# Fitting a minibinder to a greasy helix with polar edges

A hydrophobic patch ringed by polar groups asks two things of a binder: cover the grease, and find partners for the polar groups that get covered along with it. Our target, a transglutaminase-like cysteine peptidase from the Rhizobium/Agrobacterium group, has such a site, where a helix displaying phenylalanine and valines sits among loops bearing leucine, arginine and glutamine.

Target sequence: MPAVSHAAGPAGQAKGSGTAITRILEGERTLAPFASVVFCVRQPDQCKDTRGADVVMLDEAHRRELTDVNSAVNRSIRPVNDPPGTDIWSVDVAQGDCEDFALTKRKHLLALGWSSRALRIAVARTPSGEGHAVLIAKTSEGDLVLDNRTGRIKDWLSTDLRWVMFQSEQGPQLWVGLKTGRPATMMVSKTPEAPATAKITPRELKAHHQGRGVHALSKVRTRTSSRRSH

Starting minibinder, 81 residues: MSEVRKQIIEQMEAMPEFLPGELQELMRRAMRRMKDNEDEDEAFEELLRAMKRLRKDGDKEIDELYRRLRLLYEILKADRQ

This is the structural model for those sequences.
């Protein structure tokens, strides 16, 4: 043991922190948040599986994109607290709550060519027990959290969040819990679901589609021009 | 098939594992009718009726699924207009 004492060279050699990346491991499938279902129908292009690598190499260019998108979106949206259970998931809004920040960041990174499989919305609880949503970017340097509460991008284990569920790496419409050593009474029993369970009445949705009929279909058709992102 | 319709099918494909077995078959039947573009209303309405009966037992998970499926069905009908 002492014979390798000079091999202790790297002072930054914290065990696990200097050489190992601890990834989010997907647990059992969960039911998607109600608001996510609504969002994907309204914004189908945001819920397409773009395929590609599920890990993004965090070189200098990608790091700059990640930090710039986080900062720009955090500045561009005025925070507004909606009543619990009434939140609507949206993108590119002038004001909104934590889901709107996360979704807008995801939209911008997708437009920059990031794989949908590397960009996952996550639902969590704050230390006070409030529901919260963030974007997780799966990178070569870890699962990094973009959170509207801070400009700092932290590894998922370095946040103050208690994780509830995540978009799956297998597709943006699939949701999973965190894999643990024990089955848990996941999210269905202990606390209300995250704010992403906002409801849309059939009347409101019908008026939305009927009043926007051709536009909604046109948006879907216009998305086919994005094949230049190959 | 419209992008809205594709999204509805993809959302529904994520749901059968959360249903009791008899409802799983009704769900798969509705999805098959949507994919084949044949008489999907009959299948969808049968599924929703069966789920509505189970909601009376206070099963929160069935209630959450029913809300999602009812919404998707309304969107599906509106998209056909």
């Amino acid at each position: 043991m002492p014979a390798v004492s000079h091999a202790a060279g790297p002072a930054g050699q914290a065990k696990g922190s200097g050489t190992a990346i601890t990834r989010i491991l997907e647990g059992e499938r969960t039911l998607a948040p109600f608001a996510s279902v609504v969002f994907c129908v309204r914004q189908p292009d945001q819920c397409k599986d773009t395929r590609g690598a599920d890990v993004v190499m965090l070189d200098e260019a990608h790091r700059r994109e990640l930090t710039d998108v986080n900062s720009a979106v955090n500045r561009s949206i005025r925070p507004v607290n909606d009543p619990p259970g009434t939140d609507i998931w949206s993108v590119d809004v002038a004001q909104g709550d934590c889901e709107d920040f996360a979704l807008t960041k995801r939209k911008h990174l997708l437009a920059l060519g990031w794989s949908s499989r590397a960009l996952r919305i996550a639902v969590a609880r704050t230390p006070s027990g409030e529901g919260h949503a963030v974007l997780i970017a799966k990178t070569s340097e870890g699962d990094l959290v973009l959170d509207n509460r801070t400009g700092r991008i932290k590894d998922w284990l370095s946040t103050d969040l208690r994780w509830v569920m995540f978009q799956s790496e297998q597709g943006p419409q699939l949701w999973v819990g965190l894999k643990t050593g024990r089955p848990a009474t996941m999210m269905v029993s202990k606390t209300p679901e995250a704010p992403a369970t906002a409801k849309i009445t059939p009347r409101e949705l019908k008026a939305h589609h009927q009043g926007r009929g051709v536009h909604a279909l046109s948006k879907v058709r216009t998305r086919t021009s994005s094949r230049r992102s190959h | 098939m419209s992008e809205v319709r594709k999204q509805i099918i993809e959302q529904m494909e994520a749901m059968p594992e959360f249903l009791p077995g008899e409802l799983q078959e009704l769900m798969r039947r509705a999805m098959r009718r949507m994919k084949d573009n044949e008489d999907e209303d009959e299948a969808f309405e049968e599924l929703l009726r069966a789920m509505k009966r189970l909601r009376k037992d206070g099963d929160k998970e069935i209630d959450e699924l029913y809300r999602r499926l009812r919404l998707l069905y309304e969107i599906l009908k509106a998209d056909r207009q």

All structures and outcomes here come from computational prediction and may not reflect real binding.

The binder meets the target with its helices 1 and 4. Each trial mutates the incumbent, the best design so far, and is judged against it.

## The two contact helices

We begin with Q11N+E17D, which shortens two side chains on helix 1. The binder's Gln11 lies against the target's Val37 and Gln173, and its Glu17 forms a salt bridge with the target's Arg29. The change seems to hurt predicted binding badly. The model finds no convincing placement for the variant. Losing a methylene may leave either polar group short of its partner, though the two effects can't be separated.

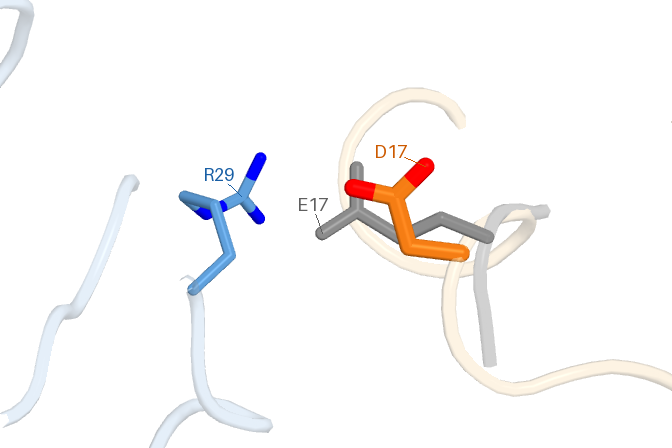
E17D near the target's Arg29, overlaid on the earlier pose, with the old side chain gray, the new one orange and target residues blue. Here and below, any dashes link polar atoms that lie close in one sampled model; the text follows the consensus of the predictions, so the two can differ.

R70I+I75M moves to helix 4, where Arg70 has no lasting contact and Ile75 rests on the target's Val41. Checked in silico, this looks like an upgrade, and it becomes the incumbent. Met75 keeps the Val41 contact, Ile70 stays off the target, and the binder's Gln7 adds packing against the target's Gln173. Flexible methionine may settle over the valine more easily, but neither mutation is tested alone.

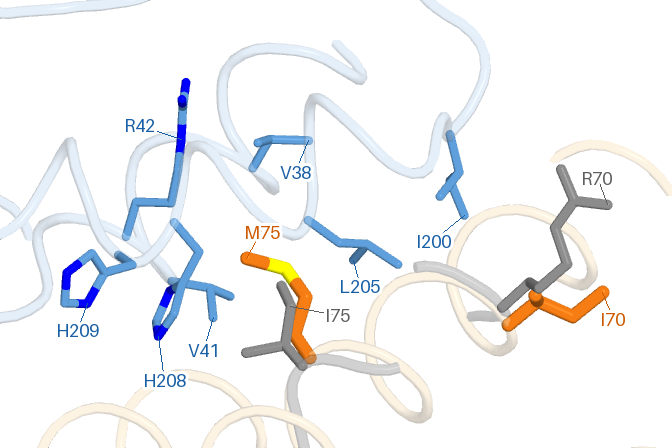
I75M and R70I with the target's Val38, Val41, Arg42 and Leu205.

In V4P+R68Q, the binder's Val4 only grazes the target's Val41 and Pro44, while Arg68 lies on Leu31 and Phe34 and hydrogen-bonds to the backbone of Ala32. The variant is predicted to be a much weaker binder. Gln68 keeps the hydrogen bond and Phe34 but loses Leu31, and Pro4 makes no steady contact. The pose shifts, costing helix 1 a salt bridge to the target's Lys48 and some packing on Gln173. Proline may distort that helix, although the shorter glutamine could share the blame.

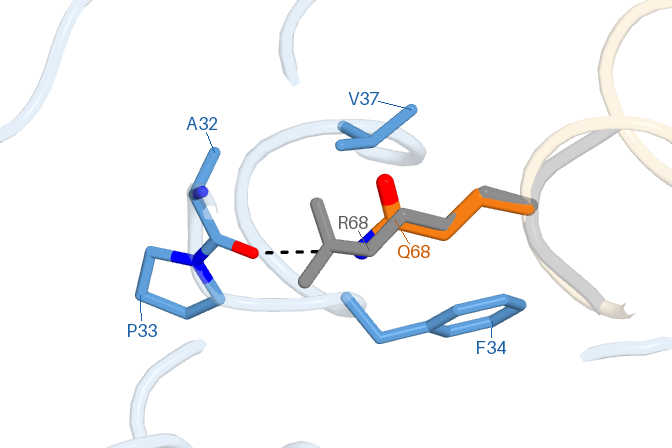
R68Q with the target's Ala32, Pro33, Phe34 and Val37, the old binder overlaid on the new pose.

## Helix 1 and the rims of the site

E3I replaces the glutamate that makes the Lys48 salt bridge and also leans on the target's Pro44. In the model, the change seems to hurt a great deal. Ile3 still touches Pro44 but cannot pair with lysine, and in the shifted pose the binder's Gln7 lets go of Gln173. The charge pair probably helps position this end of the helix.

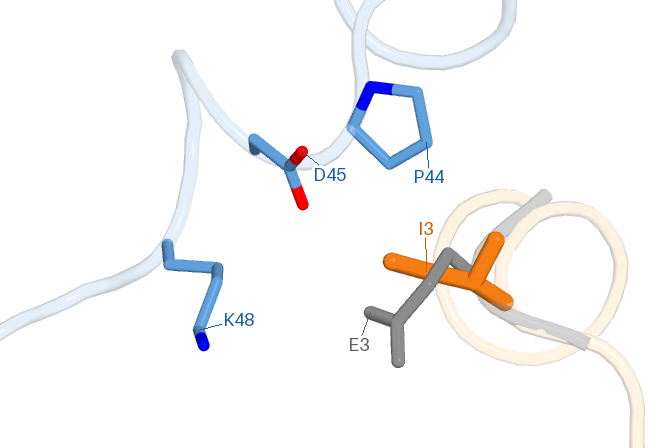
E3I beside the target's Pro44, Asp45 and Lys48.

A14N enlarges an alanine whose backbone hydrogen-bonds to the target's Arg29. Computed against the incumbent, it looks like a major downgrade. The binder shifts, and Asn14 trades Arg29 for a hydrogen bond to the backbone of Gln173 and contact with Leu174. A small side chain may be what lets the helix approach Arg29.

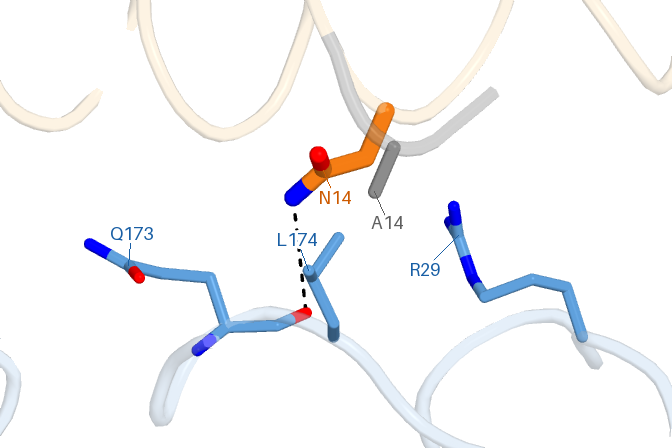
A14N among the target's Arg29, Gln173 and Leu174.

Across the interface, E64N alters a helix 4 glutamate that rests against the target's Leu31. This variant is expected to bind far more weakly, and it has no reliable modelled pose. Asparagine offers less aliphatic surface and is a poorer helix former, but one lost contact hardly explains so large a drop.

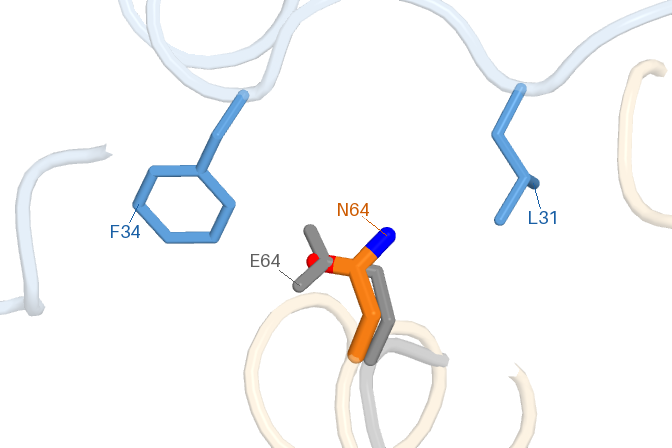
E64N near the target's Leu31 and Phe34, overlaid on the earlier pose.

Q7M+K60P pairs a well-connected residue with an idle one. The binder's Gln7 touches the target's Cys40, Val41, Pro44 and Gln173, hydrogen-bonding to the last, while Lys60 has no regular partner. The change seems to do heavy damage to predicted binding. Met7 keeps the packing and adds Cys47, but gives up the hydrogen bond. As the pose shifts, the binder's Gln11 switches from packing on Gln173 to hydrogen-bonding with it. Pro60 stays clear of the target yet could disturb helix 4, so either mutation may be responsible.

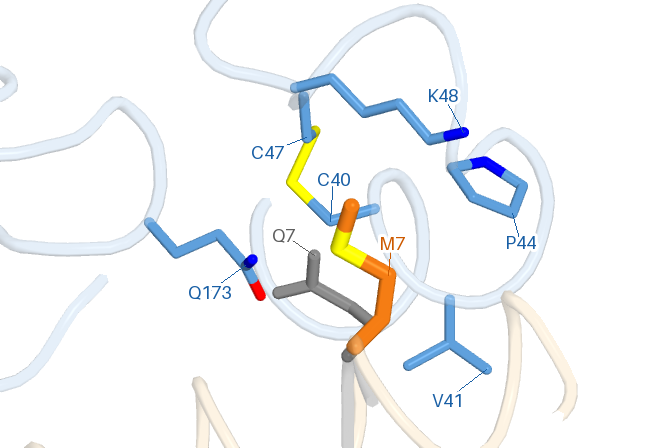
Q7M with the target's Cys40, Val41, Pro44, Cys47 and Gln173, the old binder overlaid on the new pose.

## The target's Phe34 and Arg29 loop

L71V trims a binder leucine that sits on the target's Phe34 and Val38. In silico it looks like an upgrade, and it joins the incumbent. Val71 keeps Phe34 and gives up Val38 as the binder resettles. The contacts don't explain the gain, though less bulk may let helix 4 seat more comfortably.

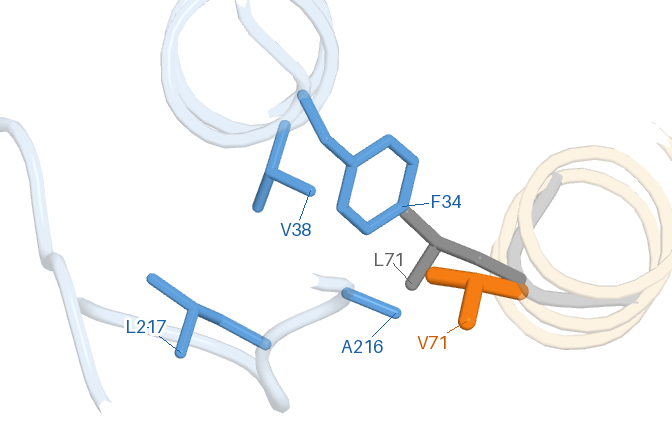
L71V with the target's Phe34 and Val38, the old binder overlaid on the new pose.

A14N now returns on this updated background, where Ala14 still bonds through its backbone to the target's Arg29. The variant is predicted to be a far weaker binder. Asn14 again meets Leu174 in a displaced pose, and the binder's Glu10 and Gln11 stop packing on Gln173. Both backgrounds suggest that asparagine pushes helix 1 out of place.

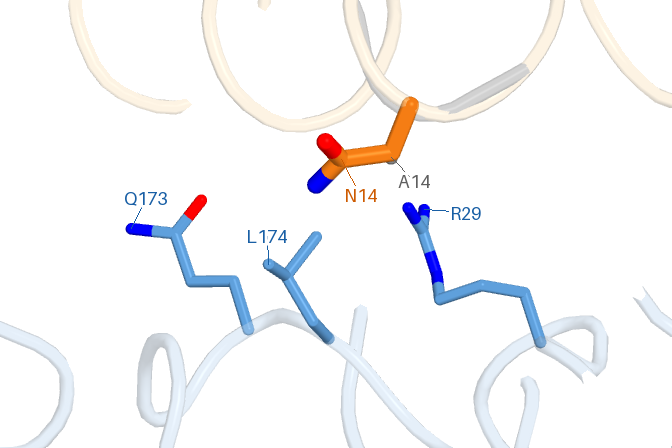
A14N with the target's Arg29, Gln173 and Leu174, the old binder overlaid on the new pose.

F18L swaps out an aromatic ring that spans the target's Arg29, Thr30 and Leu31. The change seems to hurt sharply in the prediction. The pose moves, and Leu18 reaches only Leu31. Being hydrophobic is apparently not enough, as this stretch of loop seems to need the ring's breadth.

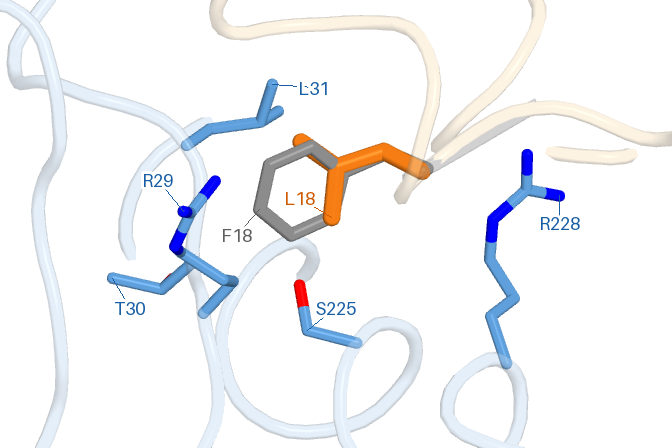
F18L by the target's Arg29, Thr30 and Leu31, the old binder overlaid on the new pose.

E61V changes a helix 4 glutamate with no consistent target contact. Modelled, it looks like a steep downgrade. Val61 lands on the target's Val38 and Arg42, and the binder's Leu65 leaves Leu31. The branched side chain may suit this part of the helix poorly, or draw the binder into a less favorable placement.

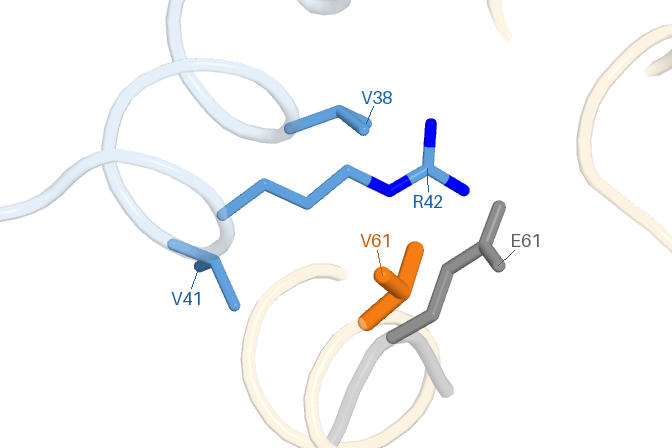
E61V with the target's Val38, Val41 and Arg42, the old binder overlaid on the new pose.

F18T puts a small polar residue in place of the ring covering the target's Arg29, Thr30 and Leu31. The expected result is a much weaker binder. Thr18 holds none of those contacts, and neighboring Glu17 loses its salt bridge to Arg29. In the shifted pose the binder's Pro16 finds Leu31 and Ala14 finds Gln173, which apparently does not compensate. As with leucine, the likely problem is too little surface.

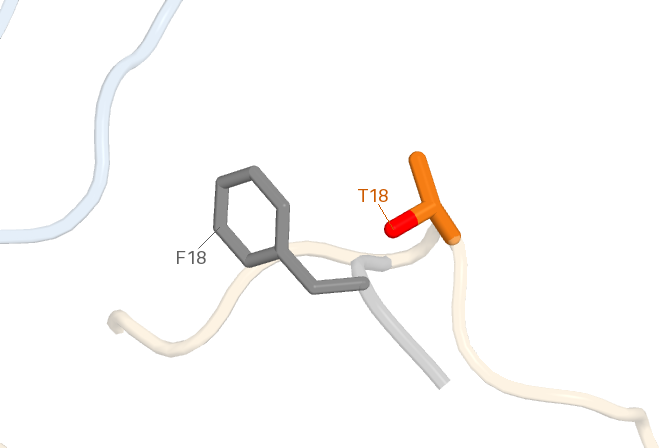
F18T, with the old binder overlaid on the new pose and no target residue near enough to draw.

## The target's Leu31, Leu205 and Gln173

E61L+L65A changes the binder's unengaged Glu61 together with Leu65, which presses on the target's Leu31. The change seems to help predicted binding, and both mutations enter the incumbent. Leu61 takes over Leu31, which Ala65 only brushes. With the shift in pose, the binder's Met15 also reaches Leu31, and Arg68 picks up Val37. Leucine is longer and more at home in a helix than the valine tried earlier, and alanine may clear room for it, but the credit belongs to the pair.

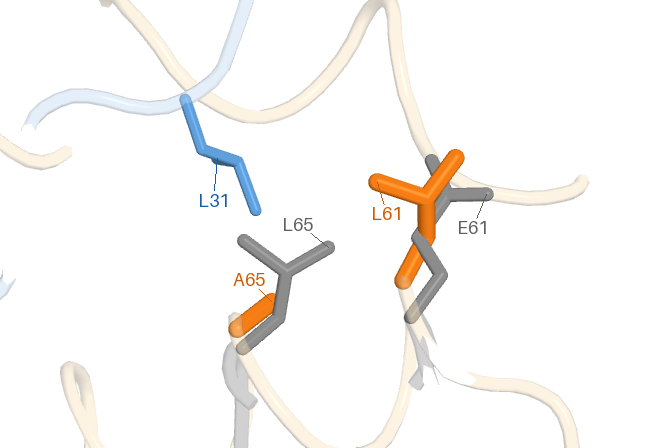
E61L and L65A around the target's Leu31, the old binder overlaid on the new pose.

In E10P+E74H, the binder's Glu10 packs against the target's Gln173, and Glu74 skims Leu205. Checked in silico, this looks like a downgrade. Pro10 hardly meets Gln173, and His74 has no stable contact. The binder shifts so that Met75 gains Val38, but Glu3 loses Pro44 and Lys48, and Gln7 loses Cys40. Those helix 1 losses would fit a proline kink, though histidine's part is unknown.

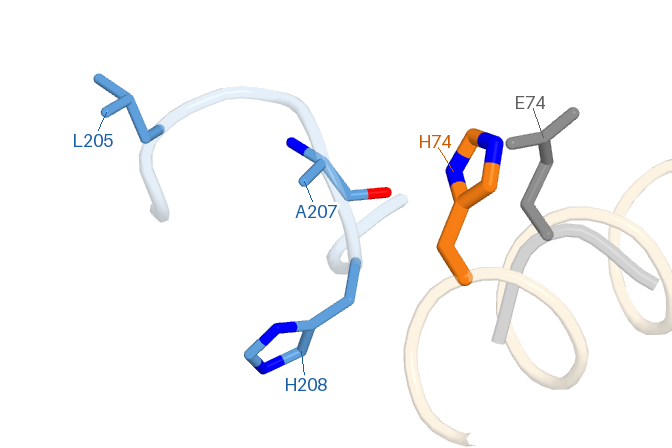
E74H near the target's Leu205, Ala207 and His208.

Q11E puts a charge on the binder glutamine that lies against the target's Val37 and Gln173. The variant is predicted to be a far weaker binder. It adopts a different pose altogether, with Glu11 making no dependable contact. The shape is nearly unchanged, so the likely cost is burying a carboxylate beside valine. Together with the earlier asparagine variant, this suggests that both length and neutrality may matter here.

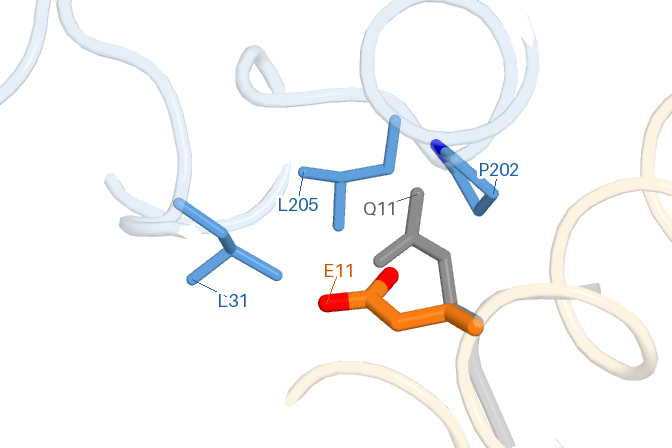
Q11E with the target's Leu31, Pro202 and Leu205, the old binder overlaid on the new pose.

## What the target wants

The best design carries E61L+L65A+R70I+L71V+I75M, all on helix 4. It is predicted to bind far better than the start, with a confidently modelled interface.

Final sequence: MSEVRKQIIEQMEAMPEFLPGELQELMRRAMRRMKDNEDEDEAFEELLRAMKRLRKDGDKLIDEAYRRLIVLYEMLKADRQ

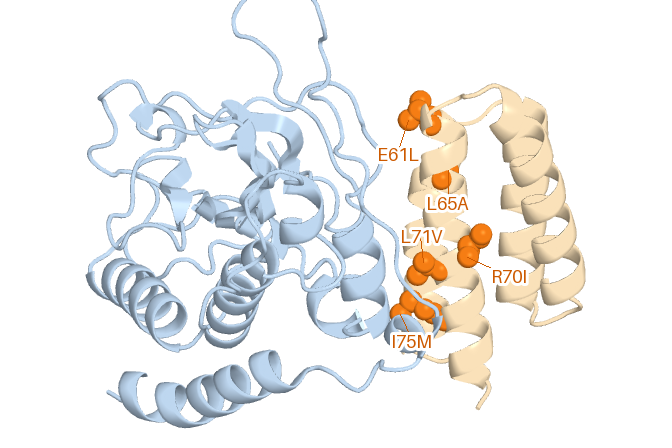
The final complex, with the target pale blue, the binder pale orange and side chains that differ from the start as orange spheres.

The predictions favor well-fitted hydrophobic side chains over the target's greasy center: Val71 on Phe34 and Leu205, Leu72 on Val37, and Ile8 and Met75 on Val41. The target's Leu31 is best covered by the binder's Met15, broad aromatic Phe18, and Leu61 paired with a small Ala65. Arg68 adds both packing and a hydrogen bond to the target's Ala32 backbone.

On helix 1, they favor keeping the polar pattern: glutamates at 3 and 17 for the target's Lys48 and Arg29, neutral glutamines at 7 and 11 beside Gln173, and a small alanine at 14.

They disfavor shrinking Phe18, charging position 11, removing the charge at 3, asparagine at 14 or 64, and valine alone at 61. Prolines in the contact helices also look risky, though each came with a second mutation. Extra contacts are no guarantee of predicted gain, especially when they displace the ones holding the binder in position.